User: The target is a DUF2255 family protein from Bacteroidota: MNPMKQQQFPADFIEYLRSYTLVGVKGGTARETFLNIWMVEVAGRVFARSWAKSNKSWFTAFLEEGAGQLQYGQRVLNVRGVQTHDAELNLLIDDAYKAKYTQEHNLPYVAGITQPEYHYYTMEFIFDGLPA

The starting nanobody, numbered sequentially along its chain, is: DVQLQASGGGSVQAGGSLRLSCVASQNISNINILGWYRQVPGSQRERVALIAGEKLKYAGSVEGRFTISRDNAKNSIYLQMNNLKPEDSAVYYCRALQTPSYWGQGTQVTVSS

Predicted structure:
Amino acid sequence: MNPMKQQQFPADFIEYLRSYTLVGVKGGTARETFLNIWMVEVAGRVFARSWAKSNKSWFTAFLEEGAGQLQYGQRVLNVRGVQTHDAELNLLIDDAYKAKYTQEHNLPYVAGITQPEYHYYTMEFIFDGLPA
Amino acid sequence: DVQLQASGGGSVQAGGSLRLSCVASQNISNINILGWYRQVPGSQRERVALIAGEKLKYAGSVEGRFTISRDNAKNSIYLQMNNLKPEDSAVYYCRALQTPSYWGQGTQVTVSS
């Protein structure tokens, strides 16, 4: 796929991200169910960070498989996953987490997931069409 | 690959203005994060201005003096620089924040007192 011609995420998914705290994620073909995780958007681009630093996480599944799915409500999207290495983009992602997860009980986790060490565990999801 | 061609640099006296232009080789309508950066010898490249979707961000040192904009019909990104100061002297680079990122070749701005 030409990077300049990549499909944008559906508008209703971007609105969902702005309204709801959790999105289901499934990496590769081995998993049966979606794992609910935090997810943020930056200028229409979609990102998540993994808390799990193990070799058996949704993050490592995307690194190994390259593709997976996201779930919001009753809808499913096919996506590809690309690890984010850009320092400037990671700072924008930090800001997106801080802006989205503002409830008092979330603040310790926002402080944690925005530490520099979690920049390595950052995935960008790229829309890859609707399921057949 | 996107090639970015920056131009519009030059020498001006303090208080002057310059407009930098950056023309992309391909359509940039779907690129939502675009910016201008600058670098002086011996320092790392620093962000000057950024377009992130509908939001504009500026370095504190240039806020109120510089304006970033885009013209999708012309595949172009601009930096209007007003009230220039000697500390604004640098090579200015445009950037398309894709994965991977694409950079322009830079254009020199020199501000004399």

Advisor: All structures and binding outcomes here are computed predictions, not measurements.

User: Is binding to the target preserved in the G53I variant?

Advisor: No, predicted binding is greatly reduced. In the starting design, our first reference, G53 of CDR2 only grazes the target's A43. With isoleucine, no reliable bound arrangement emerges. The loop may need glycine's backbone freedom or lack room for a branched side chain.

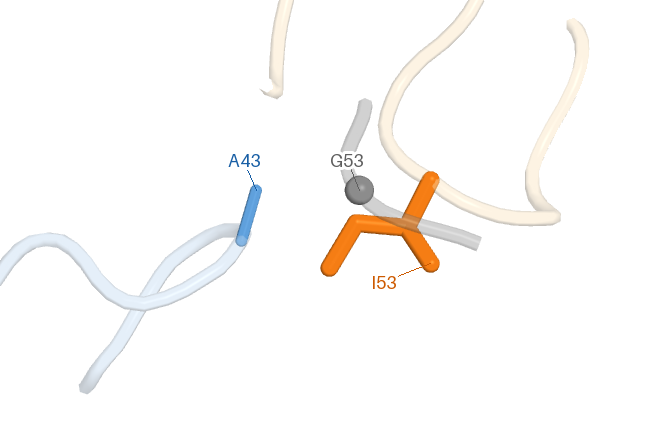
G53I beside target A43, with the old side chain gray, the new one orange and target residues blue. The close-ups each come from a single predicted structure, whose polar contacts are dashed; the discussion ignores those that don't recur across predictions.

User: I'm worried I33D might wreck binding. Should I be?

Advisor: Yes, binding is predicted to worsen sharply. I33 in CDR1 rests against the target's A43 and L92, whereas the aspartate variant cannot be placed with confidence. Burying a charge against this nonpolar patch is probably costly.

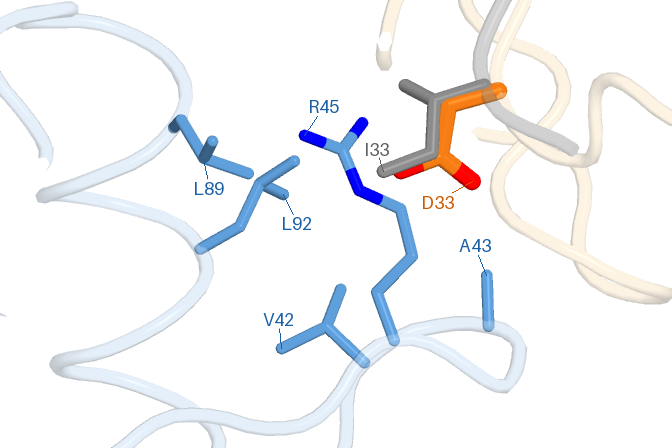
I33D laid onto the earlier design's pose, with target V42, A43, R45, L89 and L92.

User: Would A52G hurt how this binder sticks to the target?

Advisor: Yes, it's predicted to hurt badly. A52 in CDR2 just brushes the target's A43, yet glycine leaves the binding mode uncertain. So light a contact hardly explains the loss; a second glycine beside G53 may make the loop too flexible.

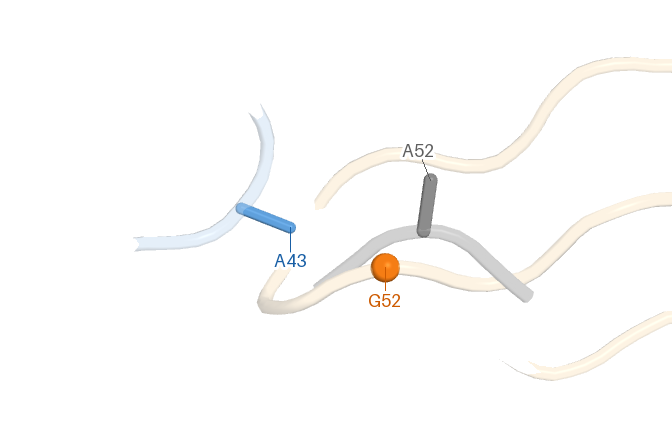
A52G beside target A43.

User: Is binding impaired by L50F?

Advisor: Yes, severely, according to the prediction. L50 in CDR2 lies against the target's L92, and with phenylalanine there is no convincing complex. Both side chains are hydrophobic, so the ring's size or shape is the likely problem.

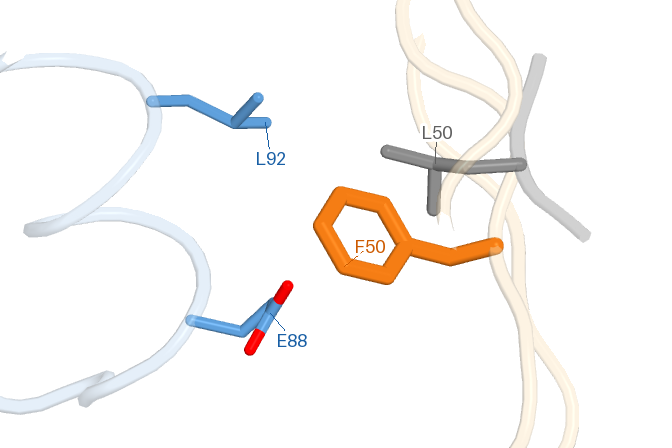
L50F with target E88 and L92.

User: Do I33M and R95L together give better affinity than the reference has?

Advisor: No, far poorer predicted affinity. In the reference, I33 meets target A43 and L92, while R95 in CDR3 forms a salt bridge with target D86. The variant has no dependable placement. Leucine cannot make that bridge, but this pair alone doesn't separate the two mutations' effects.

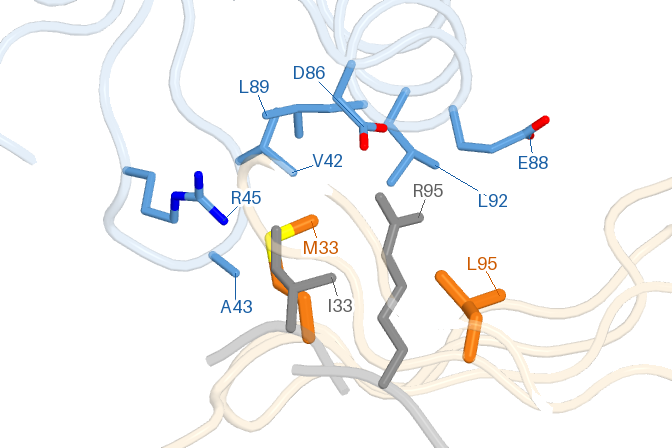
I33M and R95L with target residues including A43, D86, E88 and L92.

User: Does R95N make the binder–target association less stable?

Advisor: Yes, the modelled association becomes much less stable. Short, neutral asparagine cannot replace arginine's salt bridge to target D86, and the binder finds no well-defined position. This suggests that a positive charge reaching the target's acidic patch matters.

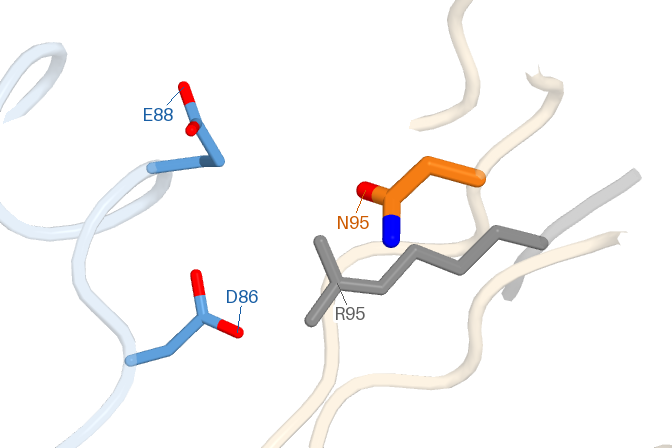
R95N with target D86 and E88.

User: Is binding preserved with I33M alone?

Advisor: No, it's predicted to be reduced. Methionine keeps contact with target A43 but trades L92 for V42 and L89. Binder R95 gains a salt bridge to target E88, while binder K57 loses its bridge to target D95 and binder L97 leaves target L89. The longer side chain seems to shift the interface. The drop is smaller than with R95L included, implying that R95L adds harm of its own.

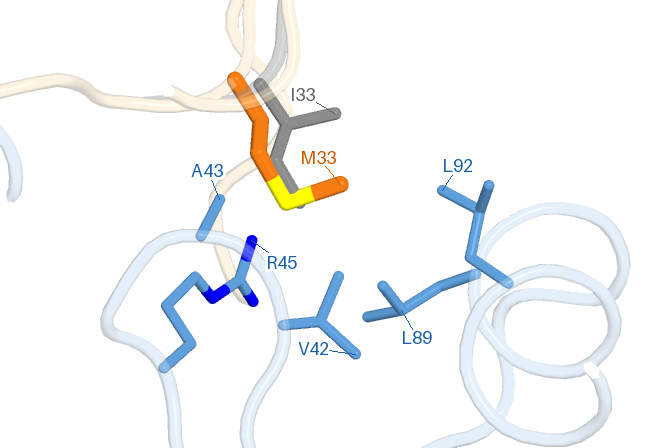
I33M with target V42, A43, R45, L89 and L92.

User: I'm worried A52V might wreck binding. Should I be?

Advisor: No, it's predicted to enhance binding, and this variant becomes the reference. Where alanine only skims target A43, valine packs against target L92, although binder I33 loses its A43 contact. The two extra methyl groups plausibly cover more of that helix leucine.

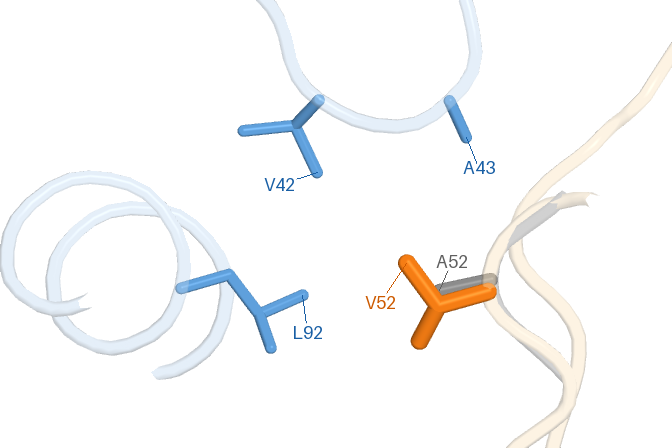
A52V with target V42, A43 and L92.

User: Would L97F hurt how this binder sticks?

Advisor: Yes, it's predicted to hurt, so the reference stands. At this CDR3 position, both residues make a backbone hydrogen bond to target R45 and lie against target E88 and L89. The ring gains no new partner, while binder I33 moves from target L92 to A43. The added bulk may disturb neighboring packing without compensating for it.

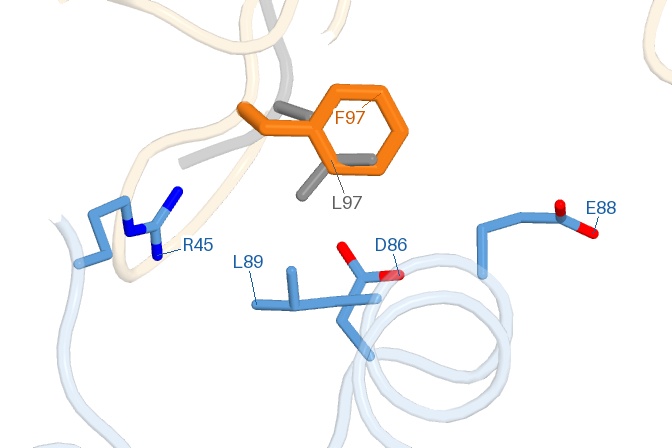
L97F with target R45, D86, E88 and L89.

User: Is binding impaired by R95H?

Advisor: Yes, predicted binding is impaired. Histidine leans on target E88 instead of bridging to D86, and binder V52 and K57 both lose target L92, though binder I33 regains target A43. Being shorter and mostly neutral, histidine is probably a poor partner for these acids.

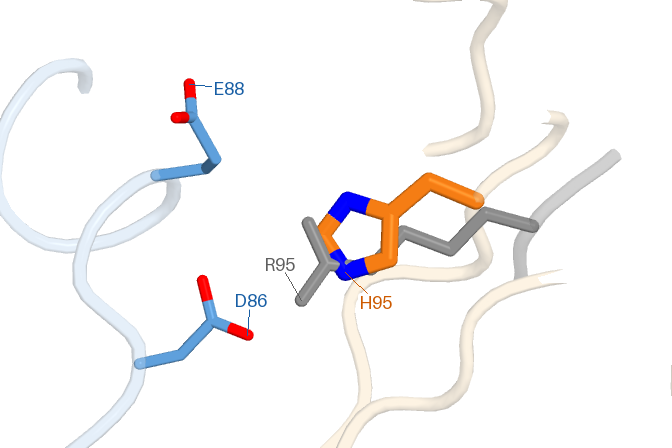
R95H with target D86 and E88.

User: Do N30L and I31M give better affinity than the reference has?

Advisor: No, predicted affinity is about equal, and neither is kept. In CDR1, position 30 swaps a faint contact with target M4 for one with Q8. I31 packs against target M4, whereas M31 has no lasting partner. These contacts near the target's N-terminus appear to contribute little, unless the mutations offset each other.

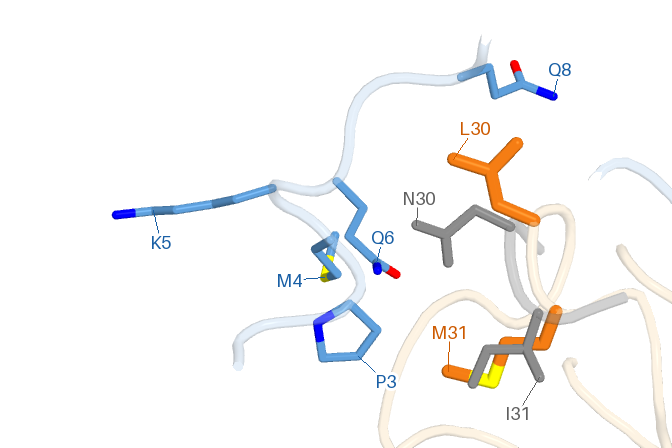
N30L and I31M with target P3, M4, K5, Q6 and Q8.

User: Does I33F make the association less stable?

Advisor: Yes, far less stable in the prediction. I33 sits against target L92 in the reference, and phenylalanine yields no trustworthy bound structure. With aspartate and methionine also faring worse, the site seems to need isoleucine's compact, branched shape as well as its hydrophobicity.

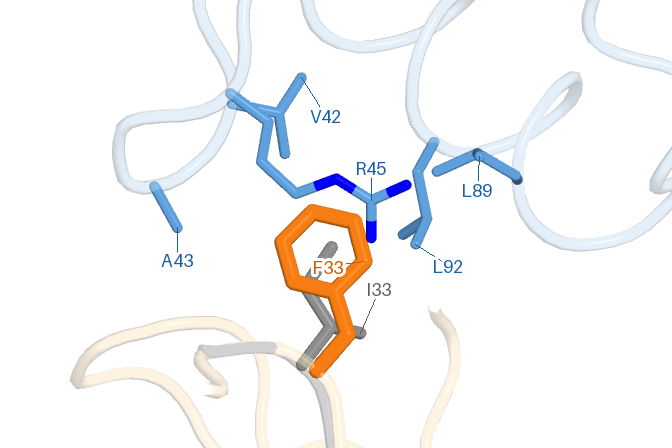
I33F with target V42, A43, R45, L89 and L92.

User: Is binding preserved in the variant with Q26D and V52A?

Advisor: No, it's predicted to be reduced. Q26 in CDR1 grazes target M4, while aspartate makes no consistent contact. Returning position 52 to alanine gives up packing on target L92 for a light touch on A43, which binder I33 also contacts again. Undoing the earlier gain could explain the decline, so Q26D's own effect is unclear.

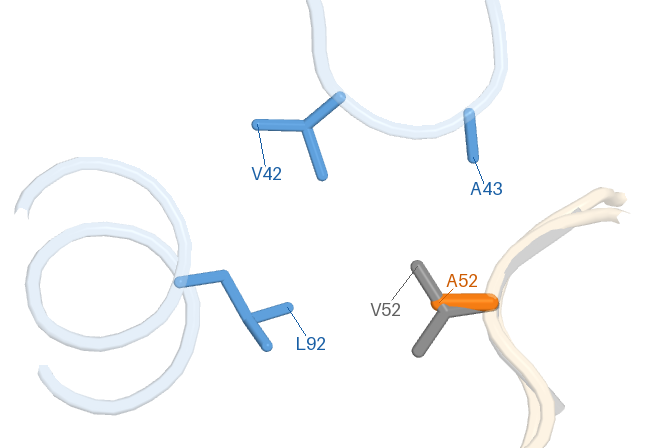
V52A with target V42, A43 and L92.

User: Should I worry that R95K with Q98A might wreck binding?

Advisor: No, the pair is expected to enhance it, and both join A52V in the reference. Lysine retains the salt bridge to target D86, consistent with a need for positive charge there. Nearby in CDR3, A98 brushes target R45 as glutamine does, and also P3. Binder T99 gains a hydrogen bond to target E124 and binder I33 regains target A43, while framework Y37 loses its hydrogen bond to target E88. The smaller side chains may help the loop settle, but neither mutation can be credited alone.

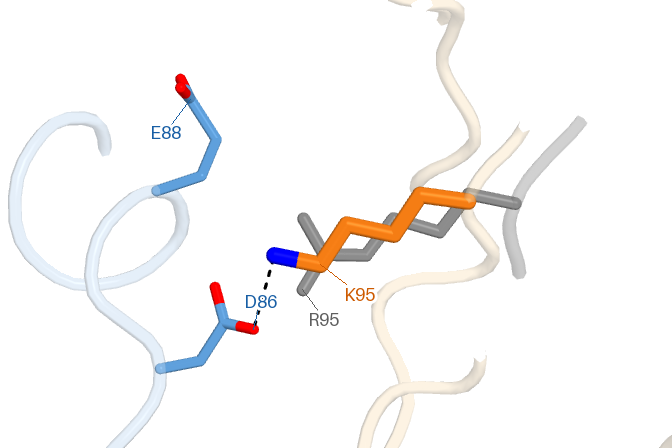
R95K with target D86 and E88.

User: Would P100L hurt how the binder sticks?

Advisor: Yes, it's predicted to hurt. Neither residue at this CDR3 position holds a contact with the target, but neighboring T99 loses its hydrogen bonds to target R45 and E124. Proline's rigid backbone probably keeps that threonine in position, so a residue can matter without touching the target.

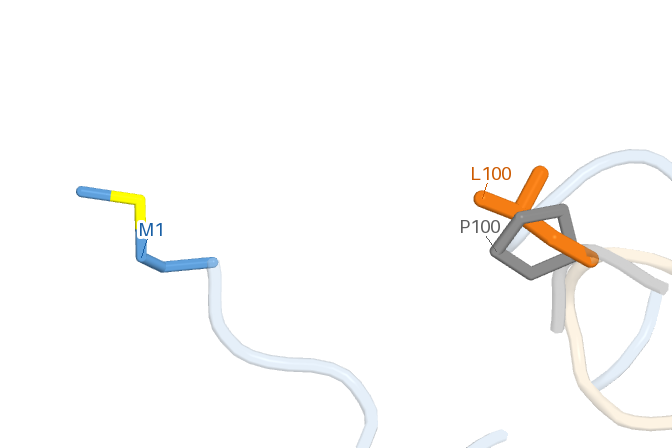
P100L with target M1.

User: Is binding impaired by L97F on the current reference?

Advisor: Not at all; predicted binding is enhanced, and F97 is carried forward. It keeps leucine's backbone hydrogen bond to target R45 and its packing against E88 and L89, and now also reaches L92. Target E88 gains a salt bridge from binder K95 and packing from framework W103, while framework R47 switches its bridge from target E88 to D95. Binder I31 and I33 lose target M4 and L92, respectively.

The same mutation is unfavorable without R95K and Q98A, so that pair presumably lets the ring fit differently.

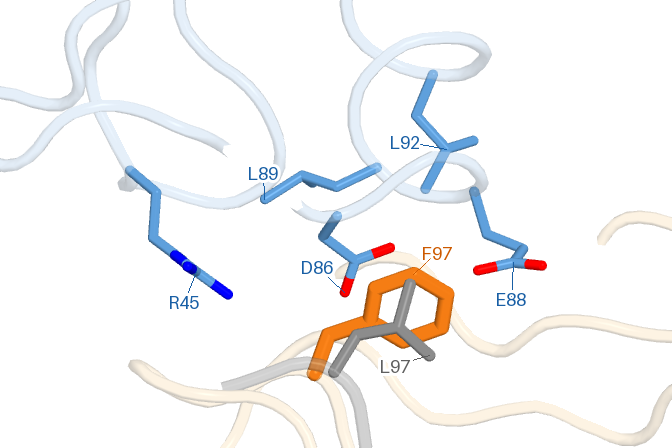
L97F with target R45, D86, E88, L89 and L92.

User: Does V52L give better affinity than the reference has?

Advisor: No, computed affinity is about equal, so valine stays. In this reference V52 only skims target V42 and A43, and leucine adds a glancing contact with L92. Binder A98 loses a backbone hydrogen bond to target R45, and binder T99 loses its bond to target E124. The position seems to tolerate a longer side chain without profiting from it.

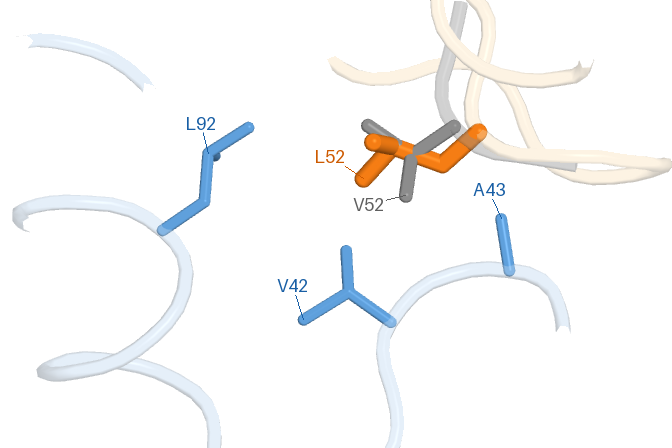
V52L with target V42, A43 and L92.

User: Which design is best overall?

Advisor: The one carrying A52V, R95K, L97F and Q98A. Its interface is modelled with confidence, and it is predicted to bind far better than the starting nanobody.

Its sequence is: DVQLQASGGGSVQAGGSLRLSCVASQNISNINILGWYRQVPGSQRERVALIVGEKLKYAGSVEGRFTISRDNAKNSIYLQMNNLKPEDSAVYYCKAFATPSYWGQGTQVTVSS

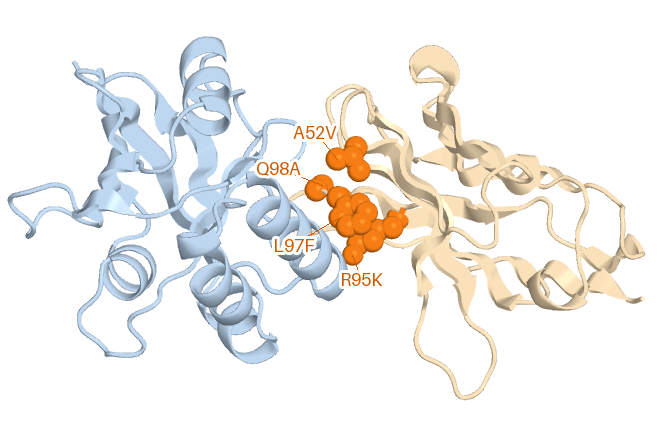
The whole final complex, with the target pale blue, the binder pale orange and side chains that differ from the start as orange spheres.

User: What does this target want from a binder?

Advisor: The predictions favor closely fitted nonpolar side chains over the target's V42, A43, L89 and L92. On the binder, that means isoleucine at 33, leucine at 50, and valine or leucine at 52. Phenylalanine at 97 helps when K95 and A98 accompany it.

They also favor positive charges facing the target's acids: a long, basic side chain at binder position 95 for target D86 and E88, with binder R47 pairing with target D95 in the final model. Hydrogen bonds complete that interface, from binder N32 to the backbone of target A43, from the backbone of binder F97 and A98 to target R45, from binder T99 to target R45 and E124, and from binder S101 to target D86. Framework Y37 and W103 rest against target E88.

In the binder, the predictions argue against losing the charge at 95, putting a charged, longer or aromatic side chain at 33, or placing phenylalanine at 50. They also disfavor changes likely to alter loop shape: glycine at 52, isoleucine in place of G53, and leucine in place of P100.